Interface edits in a nanobody designed against cob(I)yrinic acid a,c-diamide adenosyltransferase

The target is cob(I)yrinic acid a,c-diamide adenosyltransferase from Acidaminococcaceae: MKGYGLLQVYTGTGKGKTTAALGVAFRAAGRGAKTLVIQYMKDDPGYGEFMAAKFLPGFELKQVGRDTFVNFQDPDPIDVQMLKDGWALAKGAISSQKYDLIILDEINVALAYELLDVKETVKFLKEHLGHTEVICTGRGAPAELMEIADLITDMENKKHYFFAGIKSRDGIDH

The starting binder is a nanobody, numbered sequentially along its chain: EVQLVESGGGLVQAGGSLRLSCVASGITLDDYAFAWYRQPPGNERDWVATIRGDNTKYADSVKGRFTVSRDNAKNTLYLQMNSLEPEDTATYYCWDVDNWIWGQGTLVTVSS

The two are predicted to dock like this:
């Protein structure tokens, strides 16, 4: 895809980071782009984007994680191992130049808590994108990642129906 | 069915060399992307090198010491490993990026 190969970072405490990235993938699919989504810390085929992948040509989605909450202050070693496995897969996928767009969903929080090596990740992304666009999503994007990004969007939490007692809703929140 | 089989692992002294092979069946290597990964004992699997056509990429830890190549006639991917160090001890895997298929791995042990 002409002009692809930039780094985008979607961060902040508000809803919309993953949805915005998936929206870019949806739009790119209309141009025939090949997309890979790697969703970290997730193992739930009940997510709408997981189910939608079979209907979207050139769109692939891989979940790397467990269907459990990750404690970032004291993570289970298996969760750290899965994060590192997912980043290793991302490096192979990016360097292959097979994909026009790769979304690393929730990688920012893994970097923020240093469960992935920030310097190594930043160096790889700076050196190996080639023609592959990469979008990193998640809260707390580290300064080193944001410094090399070509686009940064910070989504602020202004108001959320969760605090009014409305639970996660099919197709909107998952 | 696509299958990848790694071989050529073994025990080698530090400073030595070893060549790994990955034989593909069920596909041809021609325009596909393949990668080598390694998993050190007690650690996670990590990226080593990628090849697509004539384009090669390497992890910083192996640049200048490792070379990935392919022989399309033999349907075989190679990893030439030179100037081996004990930290290169790992099970080495080949990965078919296009089909998301892994080989079974071959163990390389580098002794000091």
């Amino acid at each position: 895809m002409k002009g692809y190969g930039l780094l985008q970072v979607y961060t902040g405490t508000g809803k919309g980071k993953t949805t915005a990235a998936l929206g870019v993938a949806f739009r790119a699919a209309g141009r025939g782009a090949k997309t890979l989504v790697i969703q970290y810390m997730k193992d739930d085929p009940g997510y709408g984007e997981f189910m939608a992948a079979k209907f979207l040509p050139g769109f692939e989605l891989k979940q790397v994680g467990r269907d459990t909450f990750v404690n970032f202050q004291d993570p289970d070693p298996i969760d750290v191992q899965m994060l590192k496995d997912g980043w290793a897969l991302a490096k192979g996928a990016i360097s292959s130049q097979k994909y026009d767009l790769i979304i690393l969903d929730e990688i920012n929080v893994a970097l923020a808590y240093e469960l992935l090596d920030v310097k190594e990740t930043v160096k790889f992304l700076k050196e190996h994108l080639g023609h592959t666009e990469v979008i990193c999503t998640g809260r707390g994007a580290p300064a080193e990642l944001m410094e090399i990004a070509d686009l940064i969007t910070d989504m602020e939490n202004k108001k959320h129906y969760f605090f009014a007692g409305i639970k996660s809703r099919d197709g909107i929140d998952h | 069915e696509v299958q990848l089989v790694e071989s050529g692992g073994g025990l080698v002294q530090a400073g030595g060399s070893l060549r790994l092979s990955c034989v593909a069946s069920g596909i041809t290597l021609d325009d596909y992307a393949f990668a080598w990964y390694r998993q050190p004992p007690g650690n996670e699997r990590d990226w080593v090198a990628t090849i697509r056509g004539d384009n090669t990429k390497y992890a910083d830890s192996v640049k200048g010491r490792f070379t990935v190549s392919r022989d399309n006639a033999k349907n075989t991917l190679y990893l030439q490993m030179n100037s081996l160090e004990p930290e290169d001890t790992a099970t080495y895997y080949c990965w078919d990026v296009d089909n998301w298929i892994w080989g079974q791995g071959t163990l390389v042990t580098v002794s000091s």

All structures and outcomes described here are computed predictions, and none has been confirmed by experiment.

A33S+T50S+R52T+D98N probably leaves the nanobody binding much less tightly than the starting design, which remains the parent. In that design, binder T50 hydrogen-bonds to target S95, binder A33 and R52 contact target S96, and binder D98 meets target K98. The mutant cannot be placed reliably on the target, so its contacts are unknown and no single edit can be blamed.

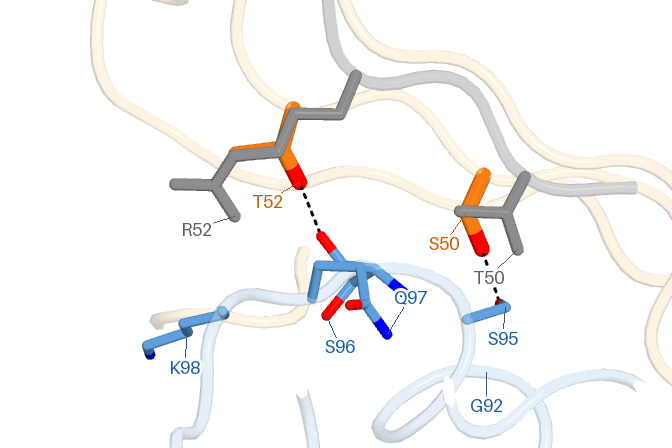
T50S and R52T near target S95, S96 and K98, with old side chains in gray, new ones in orange and target residues in blue. These views use one predicted model apiece and draw its polar contacts as dashes; the text goes by what most predictions agree on, which may be fewer bonds.

T50G+V97I+D98N: a far worse binder in the prediction. Glycine removes the side chain that bonds to target S95, while the other edits alter CDR3 where it meets target S96 and K98. No dependable complex emerges to show which loss matters, and the parent is kept.

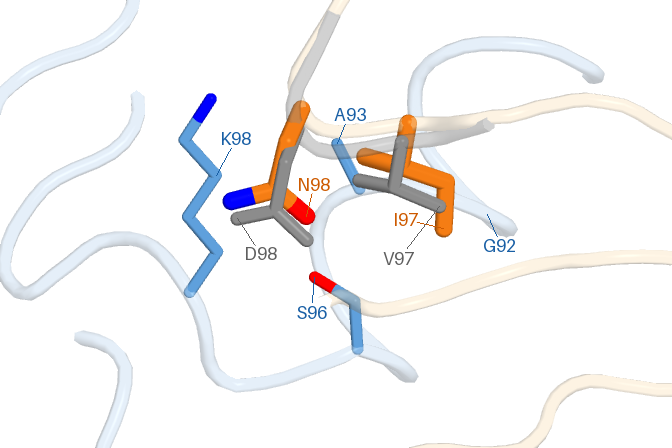
V97I and D98N, overlaid on the parent's pose, near target G92, A93, S96 and K98.

Computed against the parent, R52Y+D98S is negative for binding and is dropped. Binder Y52 lies against target S96, Q97 and K98 but lacks the arginine's hydrogen bond to the target S96 backbone. Binder S98 bonds to target K98, while binder W100 loses its bond to target Y99. The new packing may not repay the lost polar contacts.

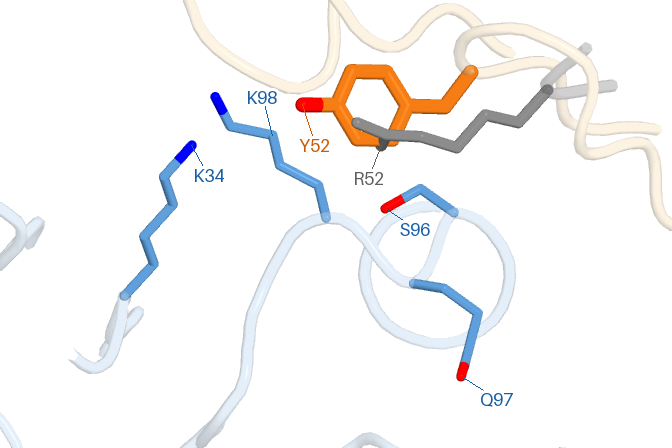
R52Y beside target K34, S96, Q97 and K98.

K57S+V97F is predicted to tighten binding, and this mutant becomes the parent. Binder V97 in CDR3 touched target S96, whereas the larger F97 reaches target G92, A93 and K98. Glycine and alanine leave room on a helix face, which plausibly suits a larger hydrophobic group. In CDR2, S57 only grazes target S95, on which the lysine rested. The two contributions cannot be separated.

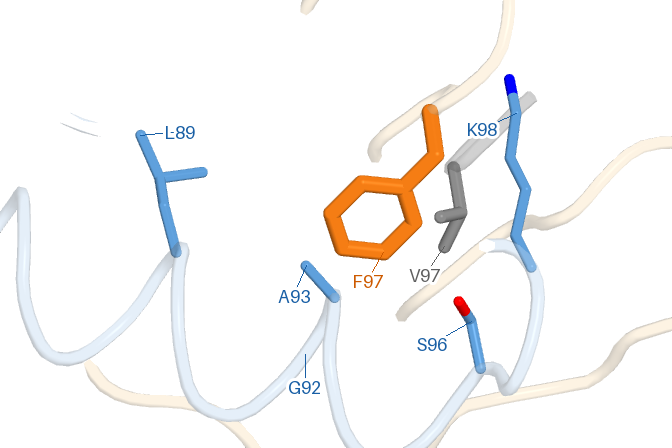
V97F beside target G92, A93, S96 and K98.

T50N+Y58W+W100H: a much poorer predicted binder, with no trustworthy pose. In the parent, binder W100 rests on target L36 and K62 and hydrogen-bonds to target E60, a span that histidine may be too small to cover. The mutant also alters the contact with target S95 and S96 at binder position 50 and adds bulk near target H128. It is discarded.

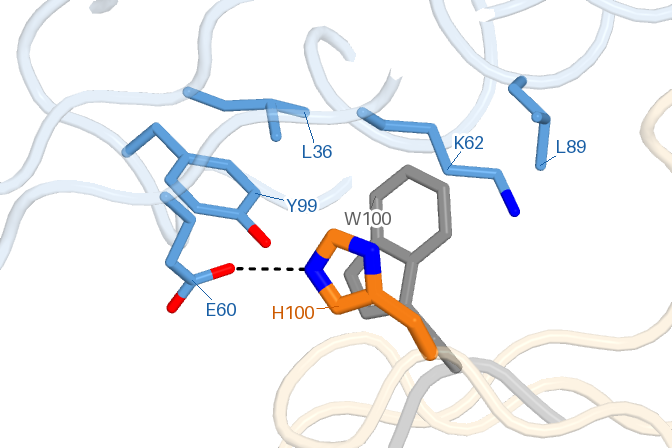
W100H beside target L36, E60, K62 and L89.

For S57L+D98N, the computed outcome is strongly negative, and the parent stands. Binder S57 makes little contact, but binder D98 in this parent forms a salt bridge with target K98. Neutral asparagine cannot keep that charge pairing, a plausible cause, although the mutant's placement is too uncertain to check and the leucine may contribute.

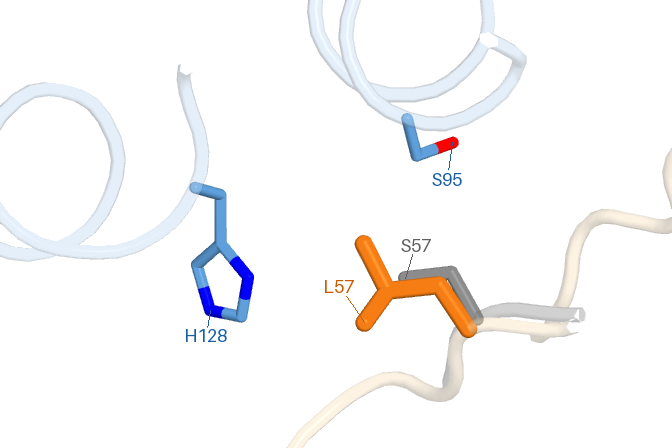
S57L beside target S95 and H128.

R52K+F97Q is expected to leave binding much weaker and is not kept. Binder K52 loses the arginine's hydrogen bond to the target Q97 backbone and only brushes the surface. Binder Q97 gains a bond to target Y99 but gives up the ring's contacts with target G92 and K98. A new hydrogen bond apparently does not offset these losses.

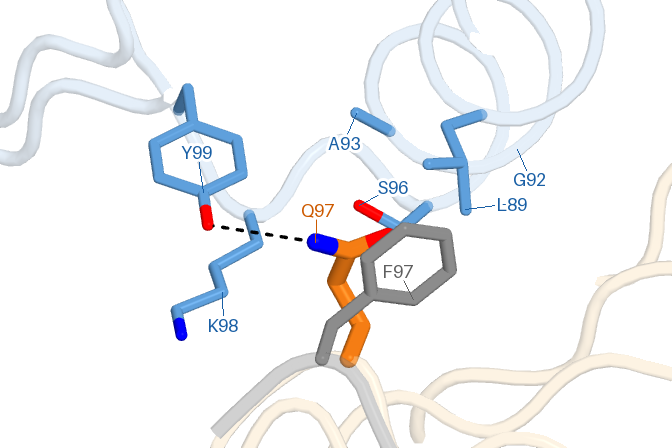
F97Q beside target G92, A93, K98 and Y99.

S57N+W95Y+W100D: a far worse binder as modelled, and also dropped. The parent's CDR3 tryptophans, W95 and W100, cover target L89 and L36, respectively. Aspartate at binder position 100 removes a broad nonpolar surface and could bring negative charge near target E60, though no reliable structure supports this reading.

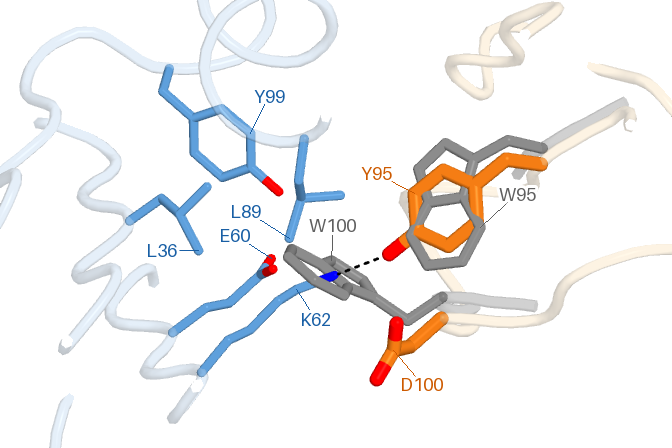
W100D and W95Y near target L36, E60, K62 and L89.

Compared with the parent, S57W+F97N is computed to be strongly unfavorable and is set aside. A small polar amide replaces the ring that covered target G92 and A93, and a bulky indole enters near target S95 and H128. Either could disturb the fit, and the prediction settles on no clear binding mode.

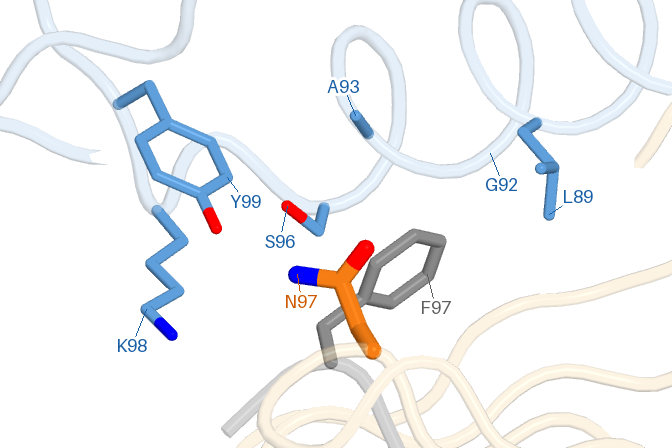
F97N beside target G92, A93 and K98.

R52E+S57G+F97Y is predicted to loosen binding greatly, so the parent is unchanged. The edits reverse the charge of the residue that bonded to the target Q97 backbone, likely make CDR2 more flexible, and add a hydroxyl to the ring facing target G92 and A93. Without a credible pose, the contacts cannot explain the result.

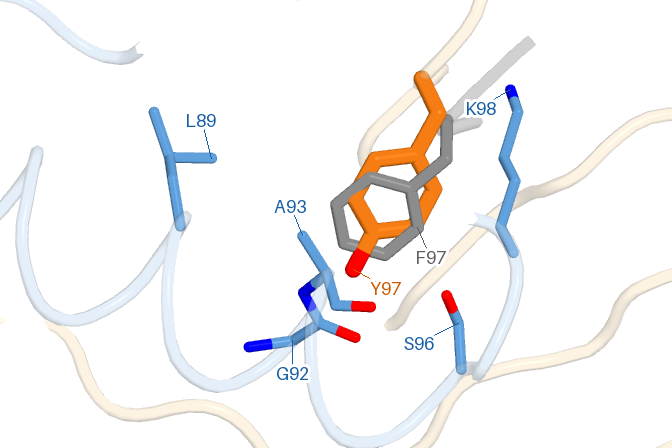
F97Y beside target L89, G92 and A93.

R52F+F97G+D98A: a much weaker binder by prediction, and not retained. Binder F52 touches target S96 and K98 but makes no hydrogen bond, binder G97 has no side chain to cover target G92 and A93, and binder A98 loses the salt bridge to target K98. Stripping CDR3 of both bulk and charge probably accounts for part of the decline.

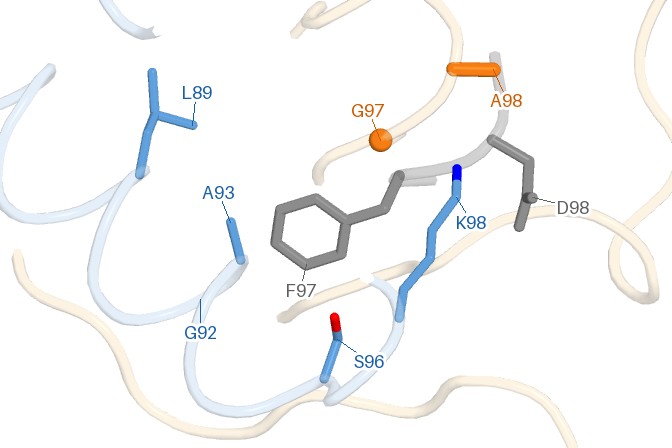
F97G and D98A near target G92, A93 and K98.

Computed against the parent, A33D+T50N+R52S+N55T is strongly negative and is rejected. Binder D33 gains a salt bridge to target K98 and binder N50 bonds to the target G92 backbone, but binder S52 and T55 make no lasting contact. Farther away, binder W47 loses target K91 and F124, and binder D60 loses its salt bridge to target K123. The local gains seem to come at the framework's expense.

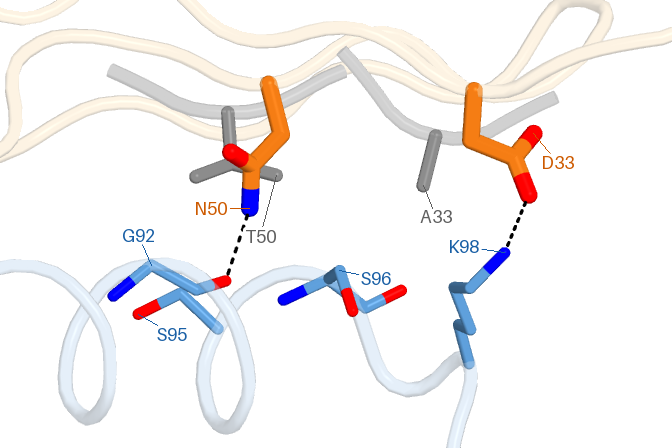
T50N and A33D near target G92, S95, S96 and K98.

A33T+N55S+W100Q is expected to leave the nanobody bound far less tightly, and the parent is kept. Glutamine can form hydrogen bonds but lacks the indole surface that lay on target L36 and K62, and threonine may crowd target K98 where alanine fitted. Both ideas are tentative because the mutant has no well-defined position on the target.

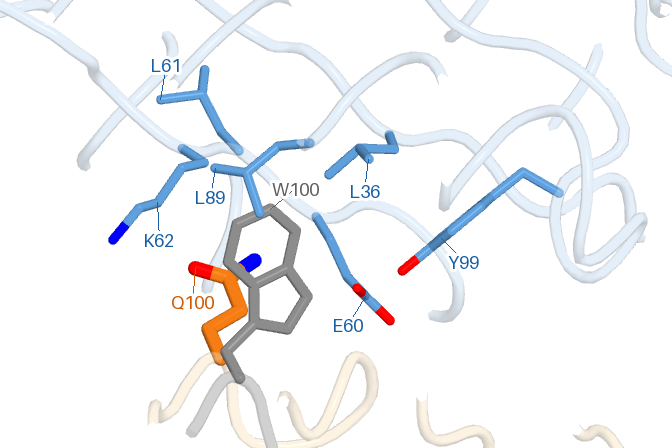
W100Q beside target L36, E60, K62 and L89.

L29F+F34L+R52N: a better predicted binder, and the new parent. Binder R52 bonded to the target Q97 backbone but sat near the like charge of target K34. Binder N52 bonds to the target S96 backbone without that repulsion. Other mutants that removed this charge fared worse, so any benefit may also need the short amide's hydrogen bond. Binder F29 and L34 make no steady target contact but could help by shaping CDR1.

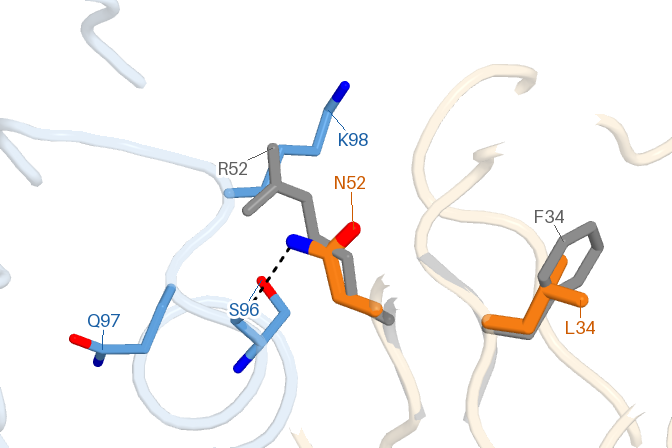
R52N and F34L, with target S96, Q97 and K98.

For T50E+S57A+W100Y, the computed effect on binding is large and negative, and the edits are dropped. Glutamate puts a charge where binder T50 fits against target S95 and S96, alanine removes the hydroxyl of binder S57 beside target S95, and tyrosine offers a smaller ring to target L36 and K62. The resulting complex is too uncertain to interpret.

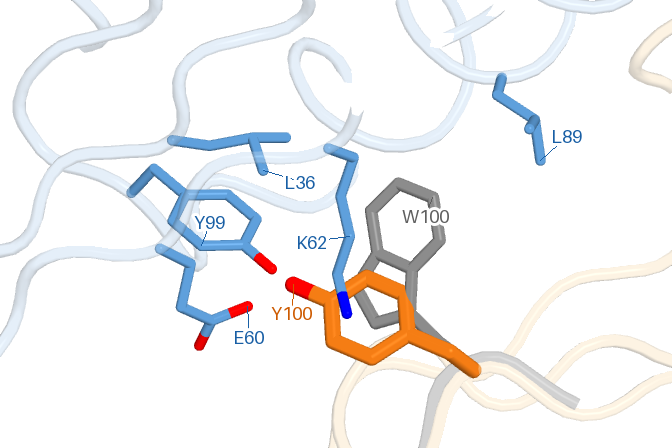
W100Y, overlaid on the parent's pose, near target L36, E60, K62 and L89.

T50I+N55S+F97Y is predicted to weaken binding and is not carried forward. Binder I50 still touches target S95 and S96, and binder Y97 adds hydrogen bonds to the backbone of target L89 and A93. However, binder S55 loses the asparagine's bond to the target S96 backbone, and the framework again loses contacts with target K91, F124 and K123, suggesting a shift in how the nanobody sits.

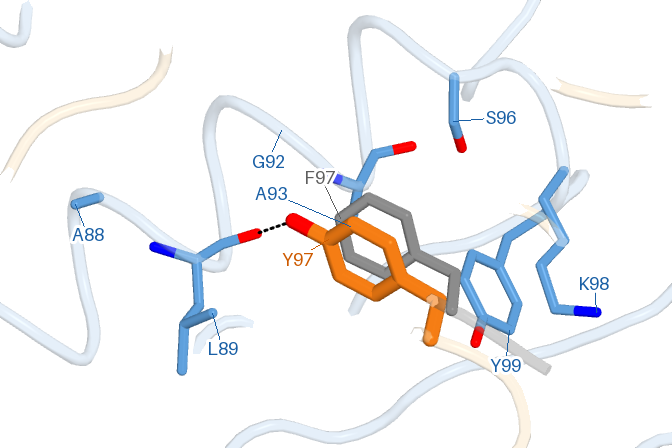
F97Y beside target L89, G92, A93 and Y99.

D30E+Y32N+Y58F+F97I: a better binder as modelled, which replaces the parent. Binder E30 and N32 have no stable target contact, binder F58 only skims target H128, and binder I97 touches target G92 and A93 more lightly than the ring did. The gains appear elsewhere, as binder Y37 bonds to the target G92 backbone, binder T50 bonds to target S95 and binder W47 reaches target H128. Isoleucine may let the helix seat better, but its effect is not isolated, and it did not rescue the earlier mutant carrying T50G and D98N.

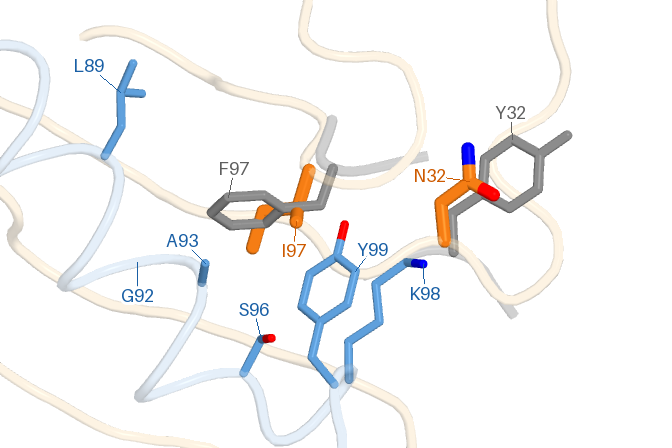
F97I and Y32N, with target G92, A93, S96 and K98.

Computed against this parent, A33H+W95L+W100Q is strongly negative for binding and is discarded. Histidine adds bulk beside target K98, and both CDR3 tryptophans that contact target L89 are replaced. Loss of that aromatic cover is a likely cause, although no convincing pose is available to show it.

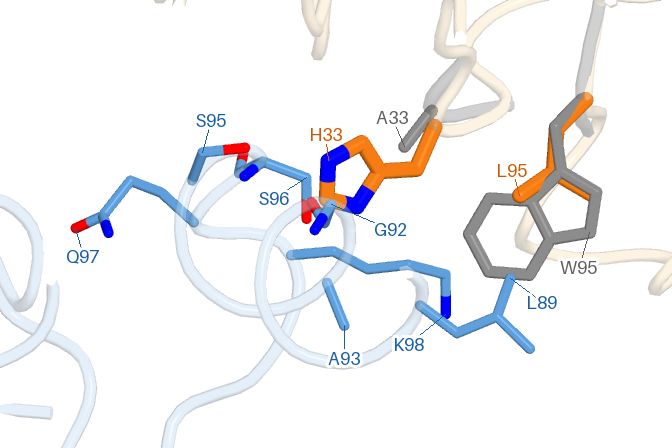
A33H and W95L, overlaid on the parent's pose, near target L89, G92, S96 and K98.

The best design overall carries L29F+D30E+Y32N+F34L+R52N+K57S+Y58F+V97I. Its interface is modelled with confidence, and it is predicted to bind far better than the starting nanobody. Its sequence is: EVQLVESGGGLVQAGGSLRLSCVASGITFEDNALAWYRQPPGNERDWVATINGDNTSFADSVKGRFTVSRDNAKNTLYLQMNSLEPEDTATYYCWDIDNWIWGQGTLVTVSS

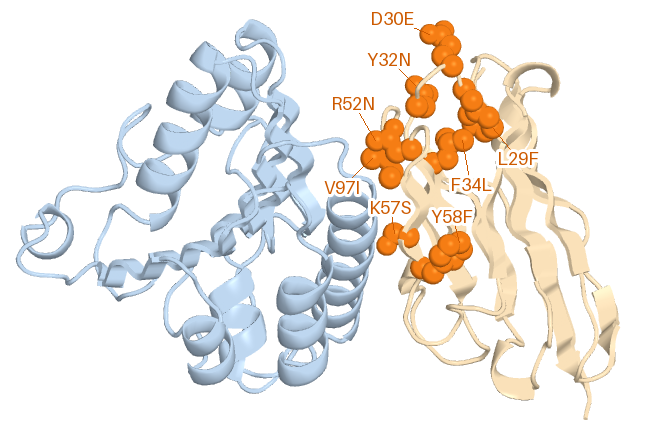
The final complex, with the target in pale blue, the binder in pale orange and side chains that differ from the start as orange spheres.

The predictions favor a binder that covers the target surface from A88 to S96 with aromatic side chains. Binder Y37, W95, W100 and W102 gather around target L89, with W100 extending to target L36 and K62, while binder W47 spans target K91, G92, S95, F124 and H128. Acidic binder residues E44, D46, D60 and D98 pair with target K84, K91, K123 and K98, respectively. In CDR2, compact neutral hydrogen-bonding residues (T50, N52 and N55) suit target S95 and S96. Binder position 33 appears best left as alanine, and position 97 as a hydrophobic residue such as isoleucine or phenylalanine.

The predictions disfavor replacing binder T50, W95, D98 or W100, placing glycine or a polar group at binder position 97, and gaining local hydrogen bonds at the cost of the W47 and D60 framework contacts. Because every mutant combines several edits, each of these preferences is an inference from combinations.